# Side-chain substitutions in a minibinder against a bacterial methyltransferase-like protein

The target was a bacterial methylated-DNA-protein-cysteine methyltransferase-like protein. Its binding site spanned helices and loops that presented both basic and hydrophobic side chains.

Target sequence: MKLSFDKVYEIVALIPMGKVATYGQIAALLGHPRSARVIGWAMQAAPDHLNLPCHRVVNKAGILAPHYAFGSPLVQRAILEDEGITFLKNGRIDMKKHLWQPTIS

Starting minibinder, 75 residues: QEELEDFEEALKVLLEYMENTELEDIPDNIVEAAVSQYEDLVKLMDEEGEFSEEMRENLRRLVSRVRAKRLLKAQ

Backbone model:
């Protein structure tokens, strides 16, 4: 599969409420497991009209992206908490509980 | 070696985006990402002879697109 921003957006649109995905996970799903950097760029370039759940894309450690459109990890955290995401004492997402586990449907 | 291949693939994807998107539609943060990628690769190139001709051509194309975007913004 050829890697492109549009293919990234197709995967990101599937991330359900209450779950998160990592940049590396999305890269691996696209057949390019070493290209997490491209996922980050695609999130930064995401067109507003697609209404993508970019706030659900986080790094492997469960740390929120500083680029998120609200400009504050506190705002992104509040949105995720409204969706049912649990945060650990250290401020990171409980990845054991919330990491998206997509299946072939 | 693996890290270099990852940089080459990432550069190709970014270049394709930059060249297929109208200059006025390219977000500023993507221009910054392109500059950062270029700076990292220039440091690697200072070690001489490590990059393919295709990689060097892709870098030249990226720089050209970034300069064009910056000129548009200056207007």
């Amino acid at each position: 599969m050829k890697l492109s921003f549009d293919k990234v957006y197709e995967i990101v649109a599937l991330i359900p409420m209450g779950k998160v995905a990592t940049y590396g996970q999305i890269a691996a799903l696209l057949g390019h497991p070493r290209s997490a950097r491209v996922i980050g760029w695609a999130m930064q370039a995401a067109p507003d009209h697609l209404n993508l759940p970019c706030h659900r894309v986080v790094n492997k450690a469960g740390i929120l992206a500083p680029h998120y459109a609200f400009g504050s990890p506190l705002v992104q955290r509040a949105i995720l908490e409204d969706e049912g995401i649990t945060f650990l004492k250290n401020g990171r997402i409980d990845m054991k509980k919330h990491l998206w586990q997509p299946t072939i449907s | 070696q693996e890290e270099l291949e990852d940089f080459e693939e990432a550069l190709k994807v970014l270049l394709e985006y930059m060249e297929n998107t109208e200059l006025e539609d390219i977000p500023d943060n993507i221009v910054e990402a392109a500059v950062s990628q270029y700076e990292d690769l220039v440091k690697l190139m200072d070690e001489e002879g490590e990059f393919s001709e295709e990689m060097r051509e892709n870098l030249r194309r990226l720089v050209s697109r970034v300069r064009a975007k910056r000129l548009l913004k200056a207007q």

Initially, binder helix 1 paired Glu2, Glu5 and Asp6 with target Arg34, and Glu16 with target Lys2. Nonpolar side chains from binder helices 1 and 2 gathered around target Trp41.

All structures and outcomes here came from computation, and none from experiment. Each candidate was built on the best design so far, the incumbent, and its substitutions were discarded unless it surpassed that design.

## 1. p.Ala10Asp and p.Asp40Glu

In binder helix 1, Ala10 rested against target Trp41, while Asp40 in helix 2 had no lasting contact. The pair merited attention because it improved predicted binding, and it became the incumbent. Asp10 formed a salt bridge with target Arg37, hydrogen-bonded to Ser35 and lay against Val38 and Trp41. These polar partners probably explained the gain, although the substitutions were not separated. Binder Glu9 and Ala33 lost their contacts.

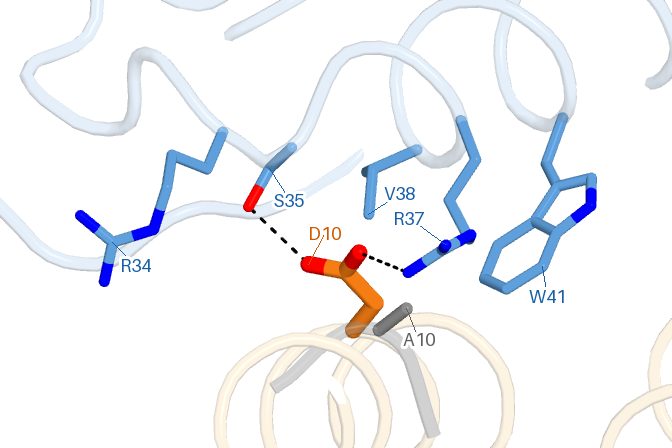
Binder p.Ala10Asp (old side chain gray, new orange) with target Arg34, Ser35, Arg37, Val38 and Trp41 (blue). Here and below, any dashes link polar atoms that lie close in one sampled model; only those that persist from model to model count as bonds in the text.

## 2. p.Val13Ala and p.Asn29Ser

Binder Val13 in helix 1 touched target Leu3, Ser4, Phe5 and Val38, and Asn29 in helix 2 touched target Gln44. Under these substitutions the modelled interface became stronger, and both were carried forward. Ala13 retained only target Leu3, Ser29 merely grazed Gln44, and binder Ala33 regained target Trp41. Smaller side chains may have let the helices settle more comfortably.

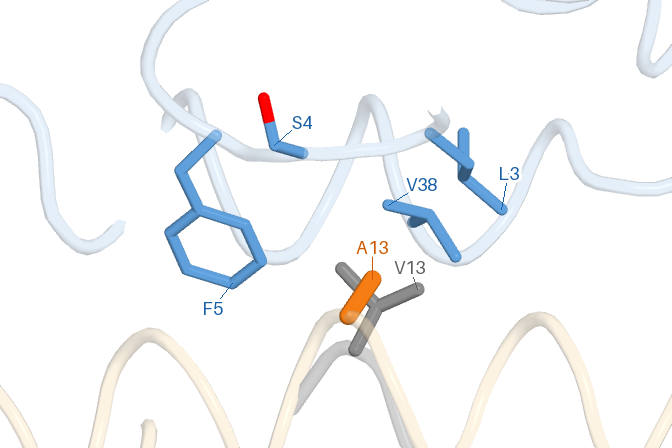
Binder p.Val13Ala with target Leu3, Ser4, Phe5 and Val38.

## 3. p.Glu39Arg and p.Glu48Arg

Neither glutamate, both in binder helix 2, engaged the target consistently. The variant was predicted to associate about as readily as the incumbent. The arginines also found no partner, which may explain why charge reversal was tolerated. A new hydrogen bond from binder Gln37 to target Arg37 brought no evident benefit.

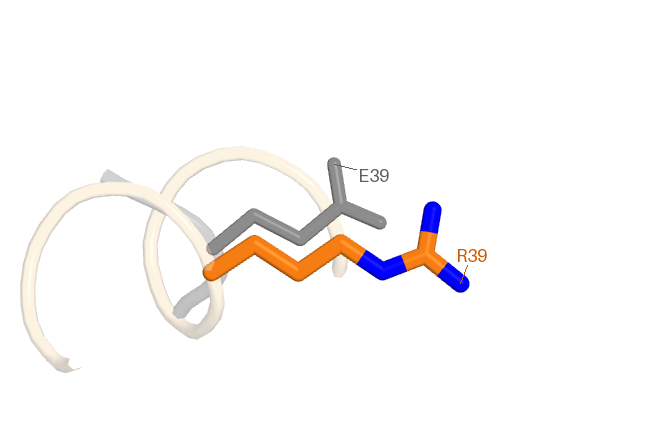
Binder p.Glu39Arg, with no target residue near enough to draw.

## 4. p.Gln37Ile and p.Lys73Asp

Binder Gln37 in helix 2 leaned on target Trp41, whereas Lys73 in helix 3 had no stable contact. Computed binding was likely better than the incumbent's, and both substitutions were kept. Ile37 only brushed target Arg37 and Trp41, and Asp73 remained unengaged, so contacts did not explain the gain. A nonpolar neighbour for the tryptophan, or more negative charge on the binder, could have helped.

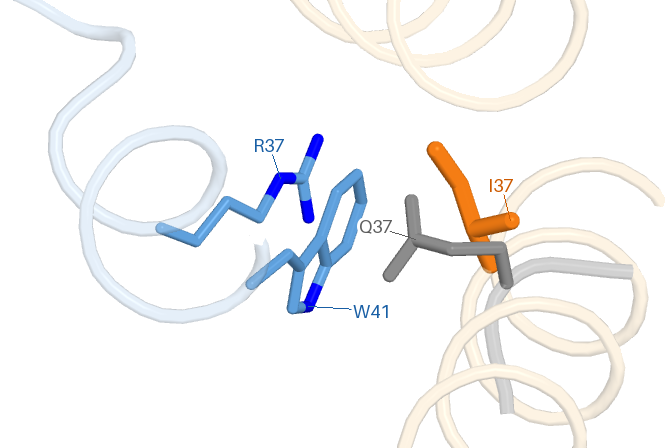
Binder p.Gln37Ile with target Arg37 and Trp41.

## 5. p.Glu8Tyr

Binder Glu8 lay in helix 1 without a regular target partner. Its replacement was of interest because it left predicted binding essentially unmoved. Tyr8 gained no contact, suggesting that its ring lay outside the interface, and binder Glu9 left target His32 without apparent cost.

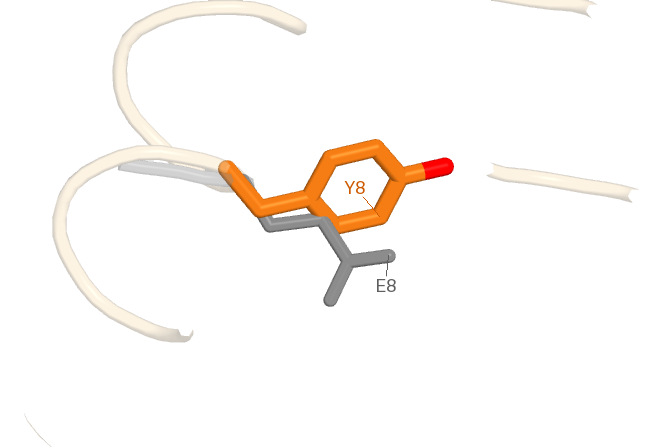
Binder p.Glu8Tyr, with no target residue near enough to draw.

## 6. p.Ala13Pro and p.Glu16Pro

Binder Ala13 touched target Leu3, and Glu16 formed a salt bridge with target Lys2. With both prolines, the predicted interface became far weaker. No reliable arrangement of the complex emerged. Proline lacks the backbone hydrogen needed for helical hydrogen bonding, so the pair probably disrupted helix 1.

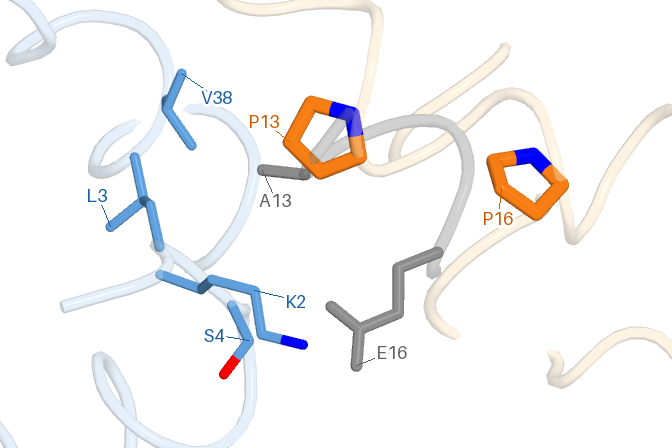
Binder p.Ala13Pro and p.Glu16Pro with target Lys2, Leu3, Ser4 and Val38.

## 7. p.Asp6Tyr and p.Ile37Met

Binder Asp6 formed a salt bridge with target Arg34, while Ile37 skimmed target Arg37 and Trp41. The variant was expected to associate about as readily as the incumbent. Tyr6 lay along target Arg34 and hydrogen-bonded to it, and Met37 settled on Trp41. These contacts may have offset the lost charge pairing.

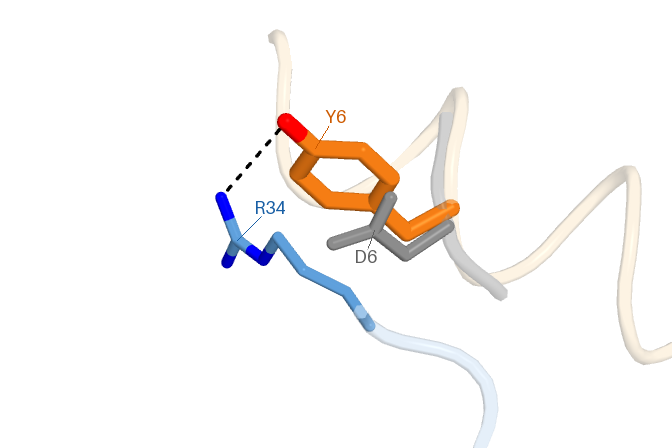
Binder p.Asp6Tyr with target Arg34.

## 8. p.Tyr17Glu and p.Ser29Gln

Binder Tyr17 in helix 1 covered target Phe5 and Ala45, and Ser29 lay at the edge of target Gln44. Predicted binding was likely far worse than the incumbent's. The binder could not be placed with confidence. A carboxylate would plausibly suit this nonpolar patch poorly, although the longer Gln29 might also have interfered.

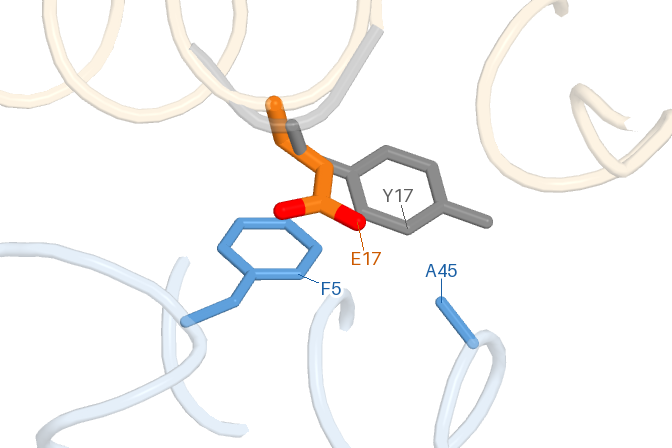
Binder p.Tyr17Glu with target Phe5 and Ala45.

## 9. p.Ala33Arg

Binder Ala33 in helix 2 held its methyl group against target Trp41. This substitution was instructive because, on its own, it severely impaired predicted binding. No dependable bound structure resulted. A long, charged side chain probably could not fit so close to the tryptophan.

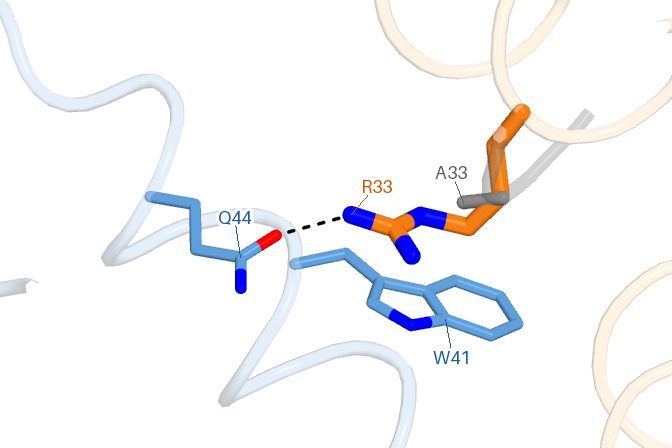
Binder p.Ala33Arg with target Trp41 and Gln44.

## 10. p.Ala13Tyr and p.Ile30Val

Binder Ala13 met target Leu3, and Ile30 in helix 2 met target Trp41 and Ala45. Under this pair the modelled interface became much weaker, and its geometry was uncertain. Crowding by Tyr13 would agree with the earlier gain when that position shrank, but shortening Ile30 may also have removed useful packing.

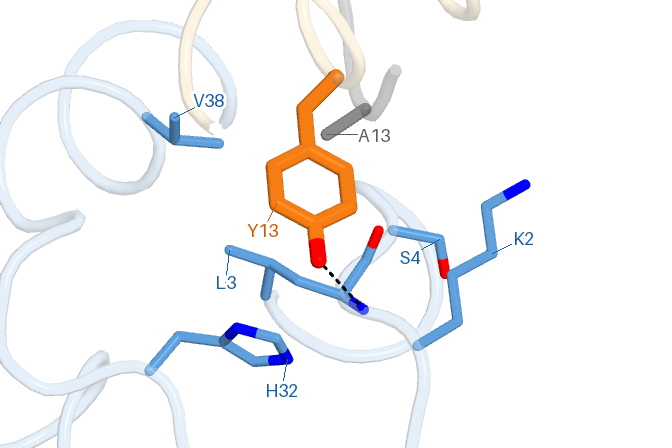
Binder p.Ala13Tyr with target Lys2, Leu3, Ser4, His32 and Val38.

## 11. p.Asp10Leu and p.Tyr17Trp

Binder Asp10 bonded to target Ser35 and Arg37, while Tyr17 rested on target Phe5 and Ala45. The variant was predicted to associate far less readily than the incumbent, and yielded no trustworthy orientation. Leucine could not supply the aspartate's polar bonds, and tryptophan may have been too bulky; either could explain the loss.

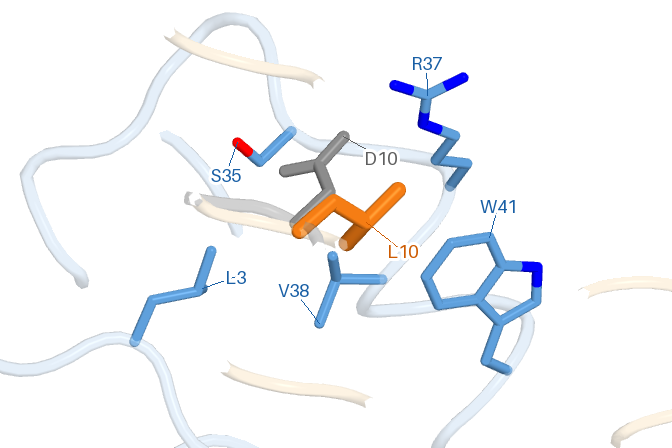
Binder p.Asp10Leu, laid onto the earlier design's pose, with target Leu3, Ser35, Arg37, Val38 and Trp41.

## 12. p.Asp10Ala and p.Ser29Asn

These reversions replaced binder Asp10, the partner of target Ser35 and Arg37, and Ser29, which grazed target Gln44. Computed binding was likely far poorer than the incumbent's. Ala10 touched only target Trp41, while Asn29 regained fuller contact with Gln44. Losing the aspartate's bonds seemed the likelier cause, though it was not isolated.

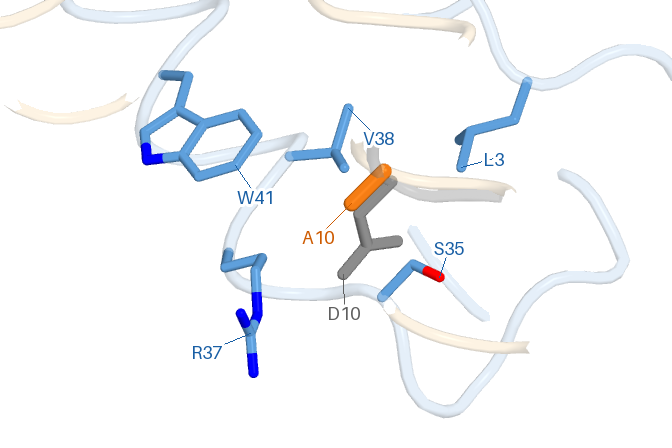
Binder p.Asp10Ala with target Leu3, Ser35, Arg37, Val38 and Trp41.

## 13. p.Asp6Arg and p.Tyr17Gln

Binder Asp6 paired with target Arg34, and Tyr17 lay over target Phe5 and Ala45. The combination deserved notice because it greatly impaired predicted binding. The complex was too uncertain for contacts to be assigned. Repulsion between binder Arg6 and target Arg34, loss of aromatic packing, or both may have been responsible.

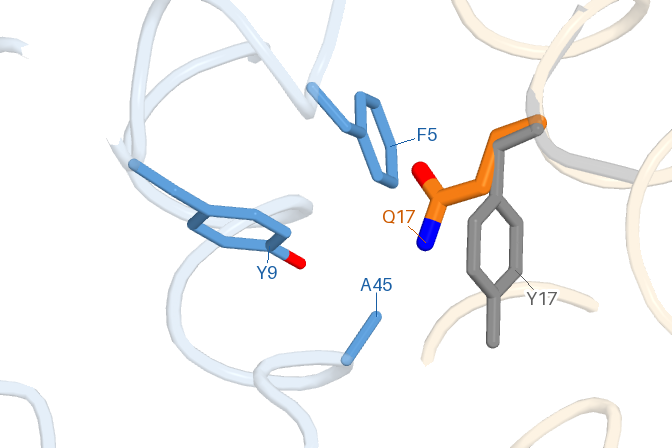
Binder p.Tyr17Gln, laid onto the earlier design's pose, with target Phe5, Tyr9 and Ala45.

## 14. p.Phe7Gln and p.Pro27Leu

Binder Phe7 in helix 1 lay against target Arg37, and the loop residue Pro27 lightly touched target Gln44 and Ala45. The modelled interface became neither appreciably stronger nor weaker. Gln7 hydrogen-bonded to target Arg37, which binder Ile37 now also packed against, while Leu27 stayed peripheral. The new contacts apparently compensated for those of the ring.

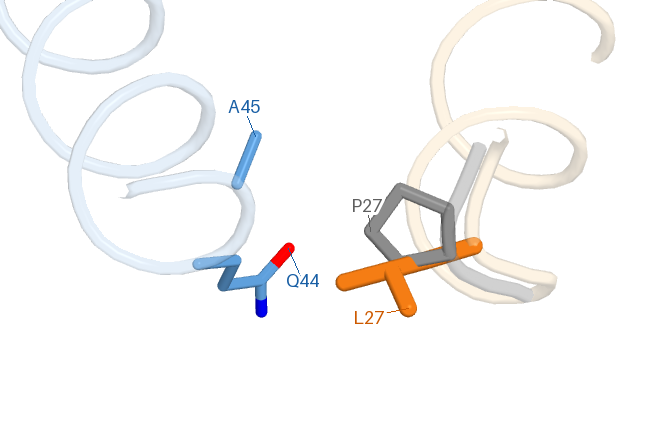
Binder p.Pro27Leu with target Gln44 and Ala45.

## 15. p.Glu16Asp and p.Asp46Leu

Binder Glu16 paired with target Lys2, whereas Asp46 in helix 2 had no persistent contact. The variant was expected to associate much less readily than the incumbent. Asp16 preserved the salt bridge and Leu46 remained unengaged, so the contacts offered no explanation.

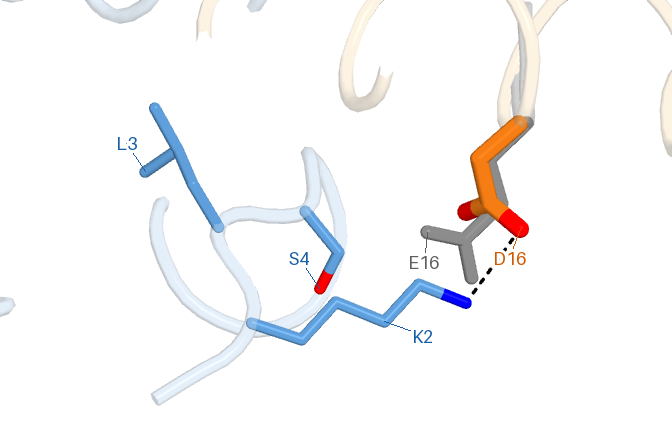
Binder p.Glu16Asp with target Lys2, Leu3 and Ser4.

## 16. p.Glu9Asn and p.Tyr17Asn

In binder helix 1, Glu9 touched target His32, and Tyr17 touched target Phe5 and Ala45. Predicted binding was likely worse than the incumbent's. Asn9 kept its contact, but Asn17 reached only Phe5. Binder Phe7 and Asp10 lost packing against target Arg37, while Ser29 and Ile30 gained it against target Gln44 and Phe5, respectively. Removing the ring may have shifted the binder unfavourably.

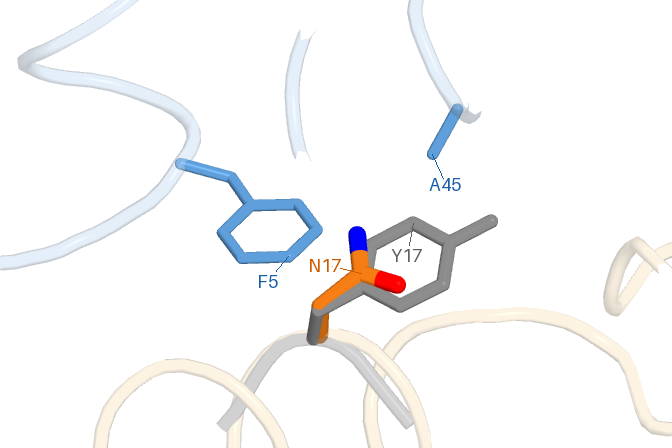
Binder p.Tyr17Asn with target Phe5 and Ala45.

## 17. p.Glu16Asp and p.Leu71Ala

Binder Glu16, the partner of target Lys2, was shortened alongside Leu71, an unengaged residue in helix 3. The pair was informative because it scarcely moved predicted binding. Asp16 kept the salt bridge, Ala71 found no partner, and binder Ser29 settled against target Gln44. The loss in candidate 15 therefore probably involved p.Asp46Leu, perhaps through the binder's own fold or charge.

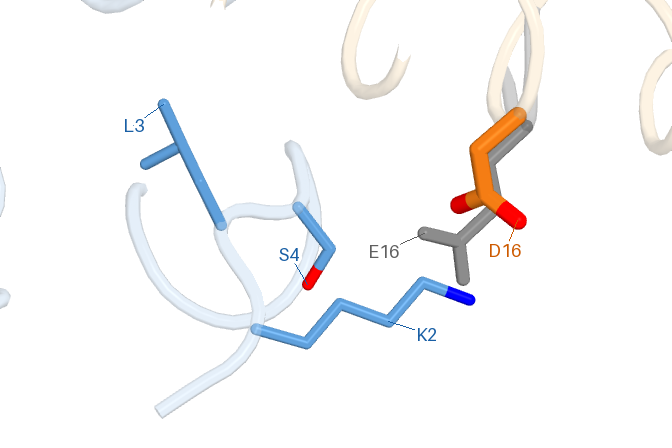
Binder p.Glu16Asp with target Lys2, Leu3 and Ser4.

## 18. p.Asp10Ala and p.Glu40Leu

In the incumbent, binder Glu40 had joined Asp10 in forming salt bridges with target Arg37. Under these substitutions the computed interface became far weaker. Ala10 still touched target Arg37 and Trp41 but made no polar bonds, and Leu40 had no lasting contact. As in candidate 12, nonpolar contact seemed unable to replace charge pairing.

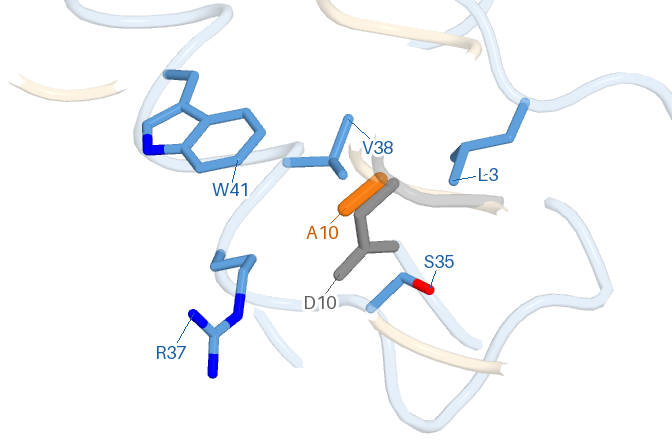
Binder p.Asp10Ala with target Leu3, Ser35, Arg37, Val38 and Trp41.

## 19. p.Phe7Ala

Binder Phe7 held its ring against target Arg37. The variant was predicted to associate more readily than the incumbent, and replaced it. Ala7 hardly reached the arginine, while binder Glu2 gained packing against target Arg34, and Ile30 against target Phe5. Since glutamine had been neutral here, albeit alongside another substitution, the benefit may have come from a side chain small enough to ease the fit elsewhere.

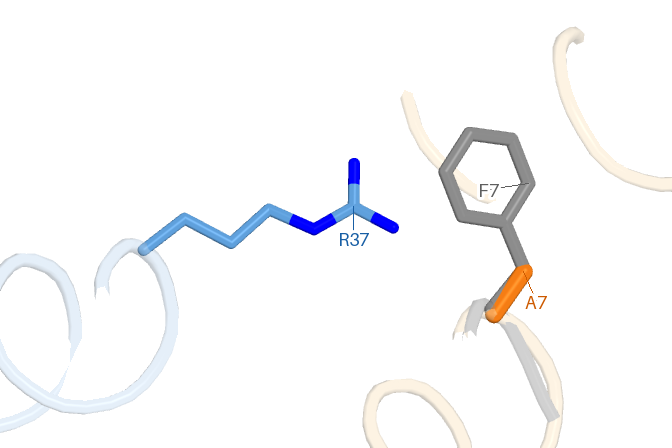
Binder p.Phe7Ala with target Arg37.

## The final design and the target's preferences

Candidate 19 was the best design, with predicted binding far better than at the start. It carried p.Phe7Ala, p.Ala10Asp, p.Val13Ala, p.Asn29Ser, p.Gln37Ile, p.Asp40Glu and p.Lys73Asp.

Final sequence: QEELEDAEEDLKALLEYMENTELEDIPDSIVEAAVSIYEELVKLMDEEGEFSEEMRENLRRLVSRVRAKRLLDAQ

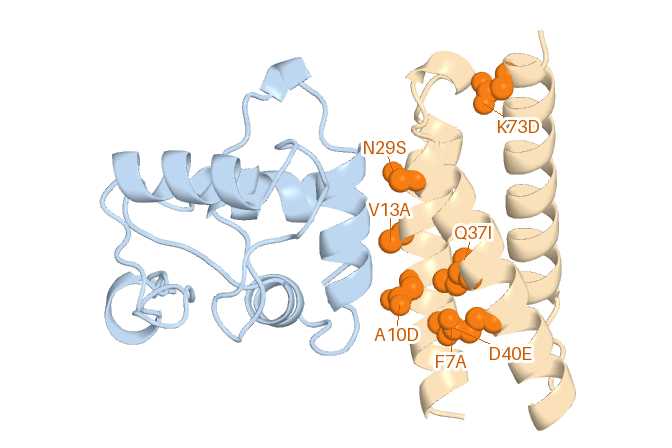
The final complex, with the target pale blue, the binder pale orange and side chains that differ from the start as orange spheres.

The predictions favoured acidic side chains opposite the target's basic residues. Binder Asp10 appeared central, engaging target Ser35 and Arg37, with Glu40 sharing that arginine. Binder Glu2 and Asp6 met target Arg34, although tyrosine was tolerated at position 6, and either acid at position 16 could reach target Lys2.

They also favoured nonpolar packing, with binder Leu14, Ile30, Ala33 and Ile37 around target Trp41, and binder Tyr17 over target Phe5 and Ala45. Alanine was preferred at binder position 7, and small residues jointly at 13 and 29.

The predictions argued against arginine at binder position 33 and, on the evidence of paired substitutions only, against prolines within helix 1, bulk at 13, positive charge at 6, leucine at 46, and the loss of Asp10 or Tyr17.